Q: The target is a putative quinol monooxygenase from Uliginosibacterium paludis.

Target sequence: MRPERELSSGGVPRRSQLPHCRLLQSKRNGNVMEAIHLLVLIETQPGKRAIQIEAFEALRPLVLAEPGCIQYELFSDDEDENRFILVEKWASREALVAHGKTAHMVAAVARNPGFRAKPASVIRMSPVGN

Starting minibinder: MSRRRLRRALRRAIRAARRALRRSRASGSPRLSPETLPAFAKAALLYQPVQALYYDDEEPEDFLEDSREFQELWREMQEAHRREEAA

Structure prediction before any mutation:
Amino acid sequence: MRPERELSSGGVPRRSQLPHCRLLQSKRNGNVMEAIHLLVLIETQPGKRAIQIEAFEALRPLVLAEPGCIQYELFSDDEDENRFILVEKWASREALVAHGKTAHMVAAVARNPGFRAKPASVIRMSPVGN
Amino acid sequence: MSRRRLRRALRRAIRAARRALRRSRASGSPRLSPETLPAFAKAALLYQPVQALYYDDEEPEDFLEDSREFQELWREMQEAHRREEAA
């Protein structure tokens, strides 16, 4: 039923451009605000790959402008042109709930059965360390 | 919102979307009615949080039933889109 697989890739790497500065060792107070990490598995109907890409490209700027959206990126599976992985990160549960109520998500989701092969599979995941 | 309330909202949204789709079919038009797409979208947008935010195994039969019903709605929507596309 659910063909979901745990991915081995870690979270977005943090890049430091200050090799002699110790300020980058200070932790942000992030353990009080638990981010939501989602891995979304998408499959398109044969011949409808381009529609998924166009829909995502139209949608992404609107989603990134939402309060609390940290990451919203679509990747294609190099071995299957009809499979995609959407990586999402949200600052809070409230941000994710609000995301699902936006007019642009209502409009985008309404048409998905016309080009997707099945409902997306959603995996909530957590970073496993530093 | 509690998991129970979210699941109830999802079931109501699925039933509403299926009713809207039946009306759309009964009209005889190959076009999806204006009420069907928003009704489906509501169910779909509730379905994802059930998987992501509130999933557990304590009541697996309830989740499996909700999943089965949503997947049925999905298939009906796919068929409706195919009819519209062919028109």

All structures and outcomes here come from computation, and none is measured in an experiment.

The first step swaps L to N at binder position 45, in helix 2, where leucine rests against the target's G100, M105, V106 and V109. What happens?

A: Computed binding goes down. N45 hydrogen-bonds to the backbone of G100 but loses the rest of the patch, and the binder's E84 loses its salt bridge to target R111. A small polar group probably cannot replace leucine on this greasy surface. The starting design remains the baseline.

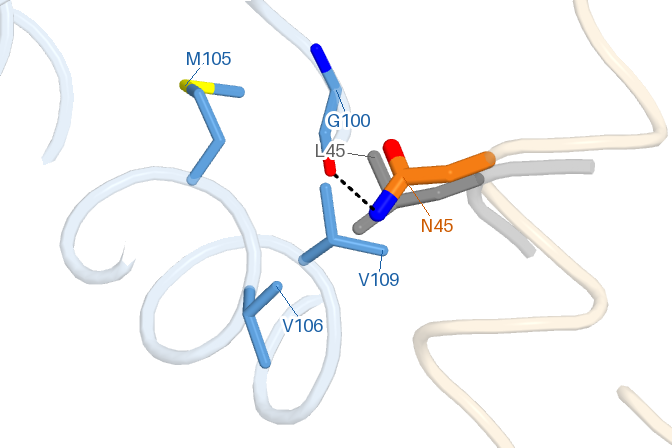
L to N at position 45, with the old side chain in gray, the new one in orange, and target residues G100, M105, V106 and V109 in blue. These views use one predicted model apiece and draw its polar contacts as dashes; the discussion ignores those that don't recur across predictions.

Q: Next come F to M at position 40 and E to N at position 84. F40, in helix 2, lies on target A110 and P113, while E84, in helix 3, pairs with target R111.

A: This is a much poorer predicted binder. M40 only grazes A110, and N84 has no lasting contact. Losing either the ring or the charge could be responsible.

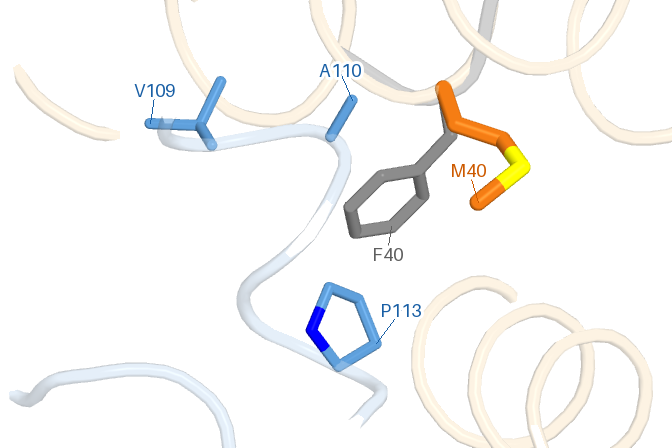
F to M at position 40, near target V109, A110 and P113.

Q: What about Y to A at position 55 with H to R at position 81? Y55 is a loop residue with no stable target contact, and H81, in helix 3, touches target R111, P113 and G114.

A: Computed binding falls. A55 makes no contact either, while R81 trades histidine's packing for a hydrogen bond to the backbone of target A110. The E84 salt bridge also goes. Arginine may sit badly beside the positive R111, though the swaps cannot be separated.

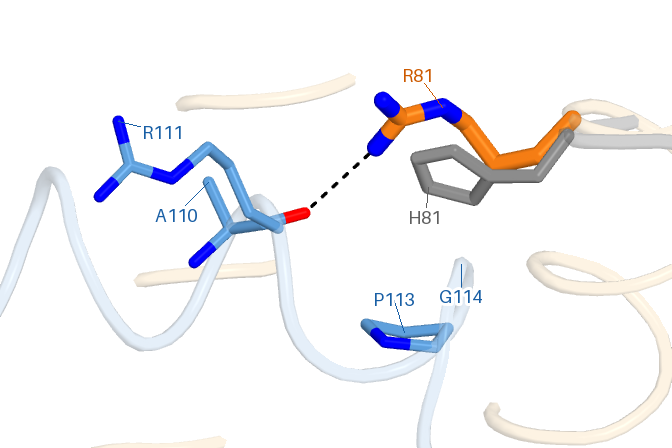
H to R at position 81, with target A110, R111, P113 and G114.

Q: Suppose F goes to I at position 40 and L to I at position 45. The old residues cover the target helix from G100 to P113.

A: Computed binding drops sharply. I40 hardly reaches A110, I45 keeps only G100, and the binder's A41 comes away from A110. Isoleucine is hydrophobic too, but it branches close to the backbone, so shape is the likely problem.

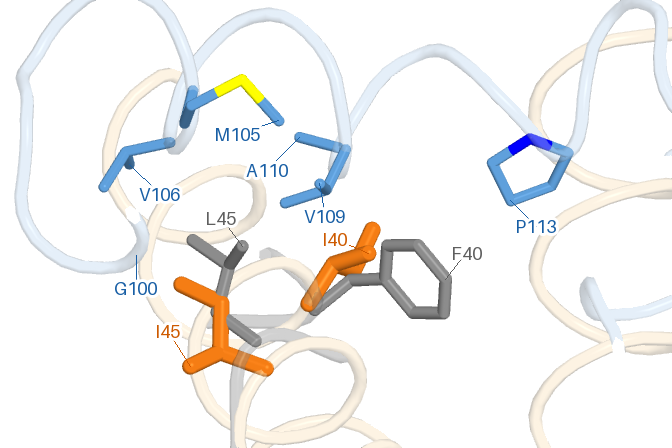
F to I at position 40 and L to I at position 45, with target G100, M105, V106, V109, A110 and P113.

Q: Now take F to L at position 40 and F to W at position 70. F40 meets target A110 and P113, and F70, in helix 3, meets target P119.

A: The result is a far poorer predicted binder. It cannot be placed on the target with confidence, so there are no reliable contacts to explain the loss.

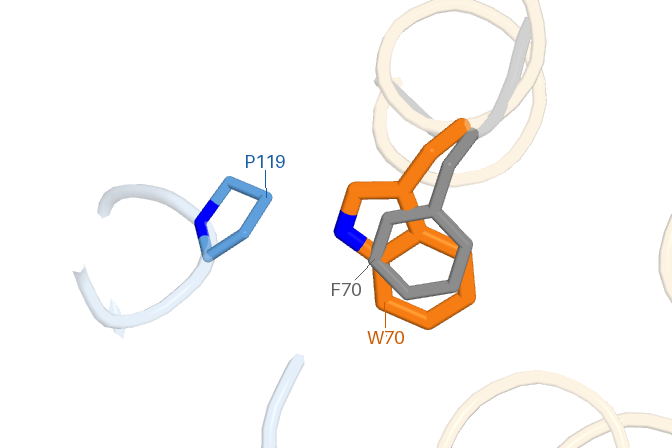
F to W at position 70 beside target P119, with the variant laid onto the earlier design's pose.

Q: How about M to E at position 1 and Y to D at position 54? M1 just brushes target R93, and Y54, in helix 2, has no regular partner.

A: Computed binding is about the same, so the baseline stays. E1 makes no lasting contact, D54 forms a salt bridge with R93, and the binder shifts. Exposed charge pairs often gain little because water already satisfies both partners, which may apply here.

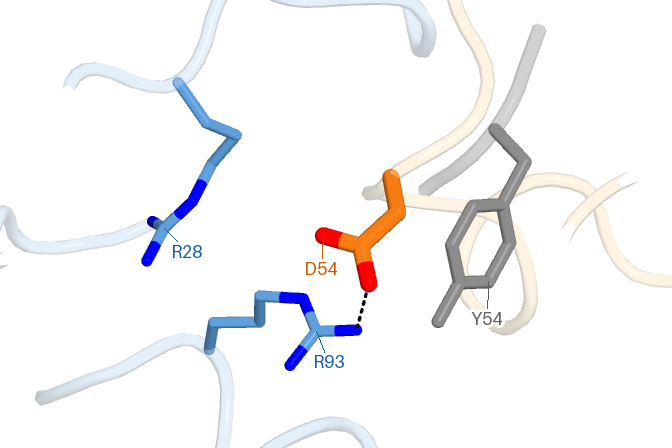
Y to D at position 54 with target R28 and R93, the old binder laid onto the new pose.

Q: What does F to I at position 40 do alone, replacing the ring on target A110 and P113?

A: Computed binding goes down a long way. I40 touches A110 but misses P113, and the binder repositions. This swap is enough for a large loss, plausibly because a flat ring covers proline in a way isoleucine cannot.

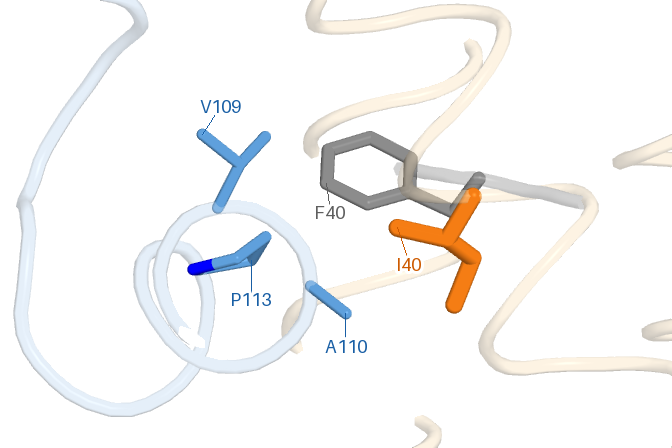
F to I at position 40, beside target V109, A110 and P113.

Q: The next step has Q to L at position 48 and W to I at position 74. Q48, in helix 2, touches target V122. W74, in helix 3, spreads over target N112, P113, R116, K118 and P119.

A: It makes a much poorer predicted binder. L48 loses V122, I74 retains only P119, and the pose moves. Removing the broad aromatic surface is a likely cause, but the swap at 48 may contribute.

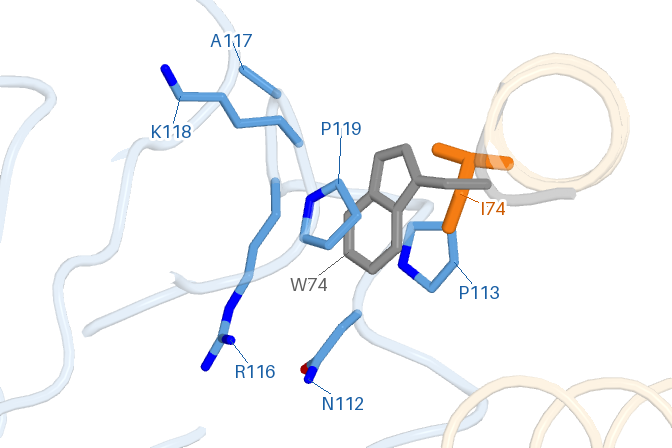
W to I at position 74, with target N112, P113 and R116 through P119.

Q: And Q to R at position 51, where the helix 2 glutamine lies against target V122?

A: Computed binding hardly changes, and the swap is not kept. R51 finds no steady partner, while the binder's L53 picks up target R93. Either the glutamine contact is minor or the new one offsets its loss.

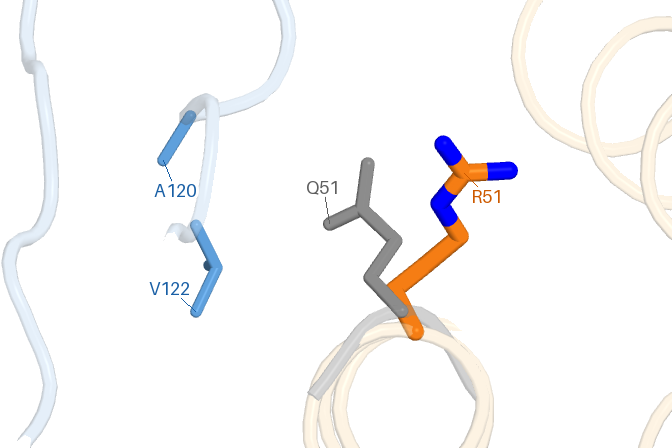
Q to R at position 51, near target A120 and V122.

Q: What if F to L at position 40 is the only swap, again at the contact with target A110 and P113?

A: Computed binding falls steeply. L40 has no stable contact, the binder shifts, and the E84 salt bridge is lost. Methionine, isoleucine and leucine all miss P113, suggesting that this site needs the ring's shape as well as its hydrophobicity.

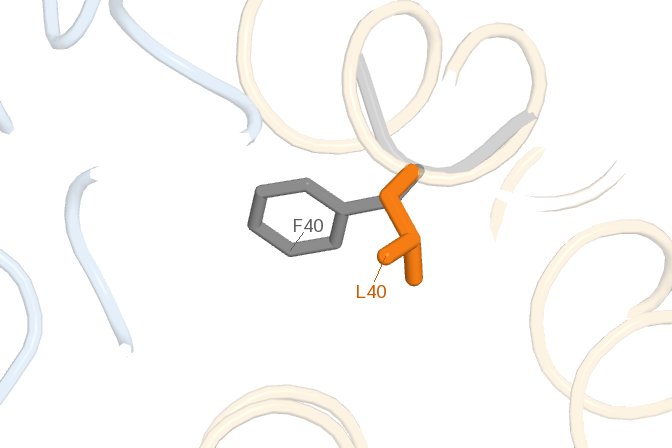
F to L at position 40, with the old binder laid onto the new pose and no target residue close enough to draw.

Q: Consider Q to Y at position 78, in helix 3. The glutamine touches target P113 and hydrogen-bonds to the backbone of R116 and A117.

A: The predicted binder is neither better nor poorer, so Q78 stays. Y78 gives up those contacts and leans on target Q45. The new packing may make up for the hydrogen bonds.

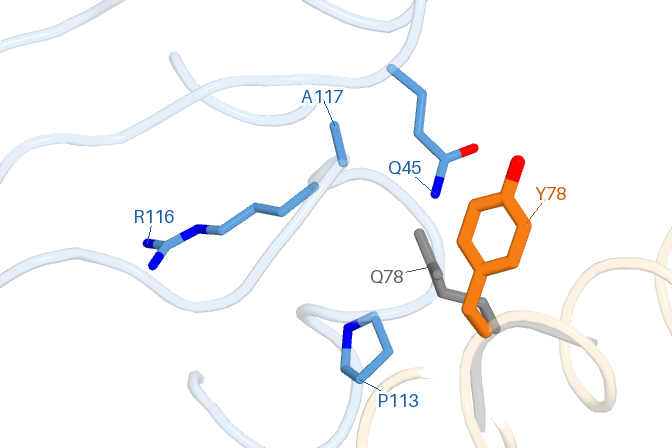
Q to Y at position 78, with target Q45, P113, R116 and A117.

Q: How does L to M at position 45 fare, in place of the leucine on target G100, M105, V106 and V109?

A: It gives a poorer predicted binder. M45 keeps G100 and V106 and reaches K101, but loses M105 and V109. The pose shifts and the E84 salt bridge breaks. As with asparagine and isoleucine, the patch is covered less fully, so leucine's shape seems to matter.

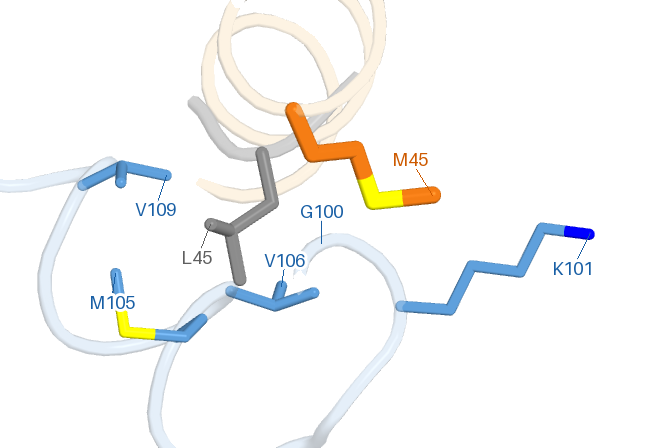
L to M at position 45, with target G100, K101, M105, V106 and V109.

Q: Then come W to F at position 74 and H to F at position 81. W74 touches target N112, P113, R116, K118 and P119, and H81 touches R111, P113 and G114.

A: Computed binding goes up, and this becomes the baseline. F74 keeps everything but N112, F81 keeps histidine's partners, and the binder's Q71 meets target P119. A less polar ring at 81 may suit the proline and glycine surface, though this step alone cannot assign the credit.

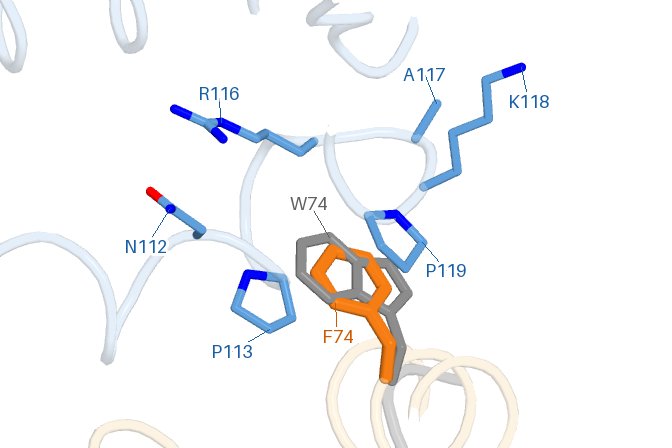
W to F at position 74, with target N112, P113 and R116 through P119.

Q: On that baseline, what follows from E to K at position 85, in helix 3, where glutamate forms a salt bridge with target K48?

A: Computed binding holds roughly level, and E85 is retained. K85 puts a positive charge near K48, yet the prediction tolerates it. Flexible side chains at the interface edge can probably ease apart.

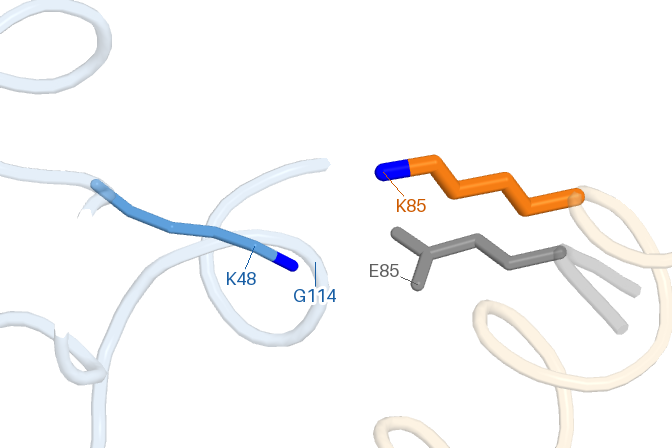
E to K at position 85, near target K48 and G114.

Q: What about Q to L at position 78, replacing the side chain that touches target P113 and bonds to the R116 and A117 backbone?

A: There is little change in computed binding, and the baseline stands. L78 contacts target Q45 and A117, while the binder's L37 leaves A110. As with tyrosine, packing appears able to stand in for the hydrogen bonds.

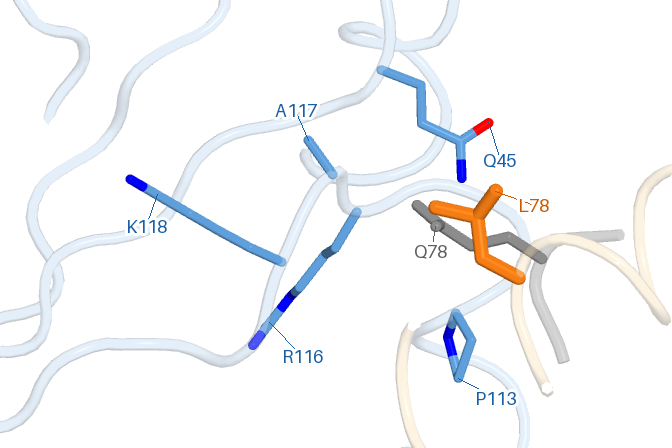
Q to L at position 78, with target Q45, P113, R116, A117 and K118.

Q: Now P goes to L at position 49, a helix 2 proline with no consistent target contact.

A: This is a better predicted binder and the new baseline. L49 settles against target L96 and V97, the binder's A52 reaches L38, and its Q48 gains contact with V122. Leucine likely helps by burying an unused hydrophobic patch, and removing proline may also steady the helix.

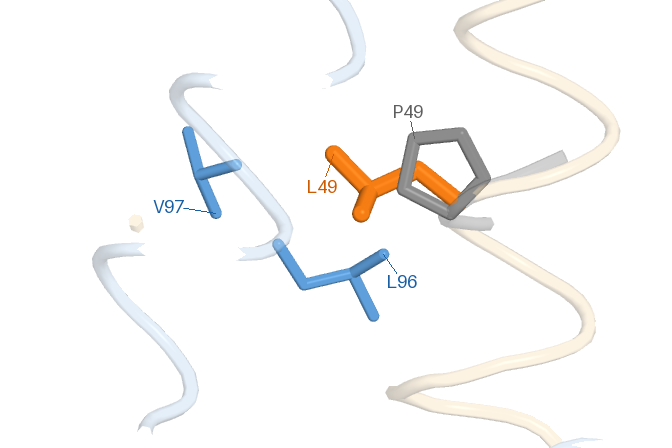
P to L at position 49, with target L96 and V97.

Q: What happens with F back to W at position 74, where phenylalanine touches target P113, R116, K118 and P119?

A: Computed binding is essentially unchanged, so F74 stays. W74 regains N112 to no clear benefit. Either ring seems to serve, which points to F81 as the likelier source of the earlier paired gain.

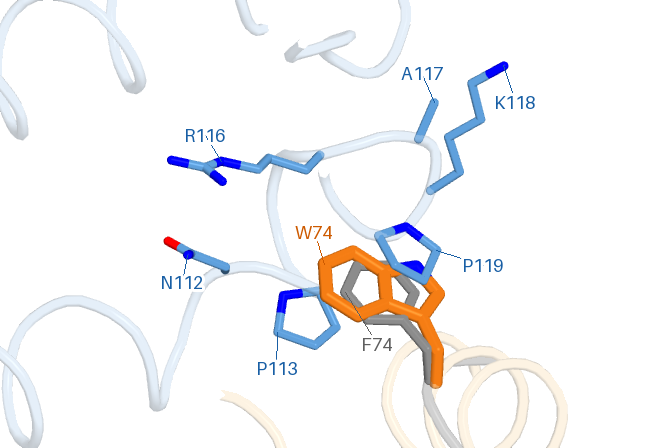
F to W at position 74, with target N112, P113 and R116 through P119.

Q: And A to F at position 41, in helix 2, where alanine sits against target V106 and A110?

A: Computed binding goes down heavily. F41 touches V106 and V109, but the binder's L45 loses M105, V106 and V109. The bulky ring probably crowds a tight spot and displaces leucine, and a new contact between binder Y55 and target R124 does not compensate.

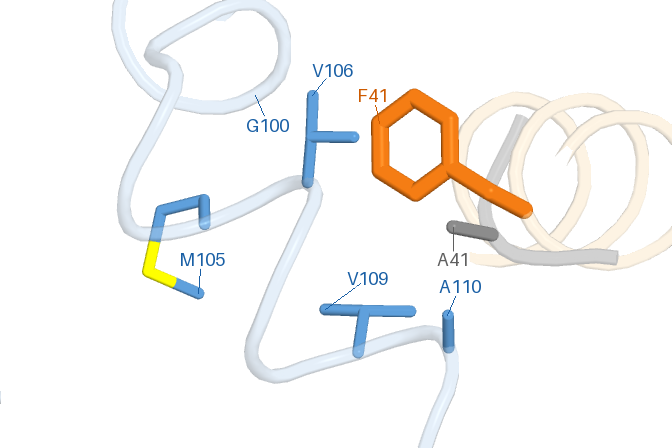
A to F at position 41, with target G100, M105, V106, V109 and A110.

Q: Which design is best overall?

A: The one carrying P to L at position 49, W to F at position 74 and H to F at position 81. It is a far better predicted binder than the start, with a confidently modelled interface.

Final sequence: MSRRRLRRALRRAIRAARRALRRSRASGSPRLSPETLPAFAKAALLYQLVQALYYDDEEPEDFLEDSREFQELFREMQEAFRREEAA

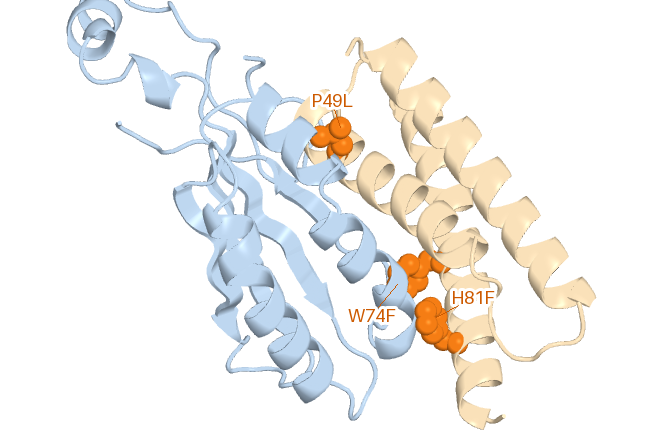
The final complex, with the target in pale blue, the binder in pale orange and the side chains that differ from the start as orange spheres.

Q: What does this target want from a binder?

A: The predictions favor closely fitted hydrophobic side chains on two binder helices. On helix 2, that means phenylalanine at 40 over target A110 and P113, a small residue at 41, leucine at 45 on the patch from G100 to V109, and leucine at 49 against L96 and V97. On helix 3, they favor an aromatic ring at 74, either F or W, along the target's stretch from P113 to P119, and probably phenylalanine at 81 against R111, P113 and G114.

Positions 51, 78 and 85 tolerate the swaps tried, and surface salt bridges seem to add little. The things to avoid are non-aromatic replacements at 40, bulk at 41, and polar or differently shaped side chains at 45. Isoleucine at 74 and arginine at 81 also look unfavorable, though each appears only alongside another swap.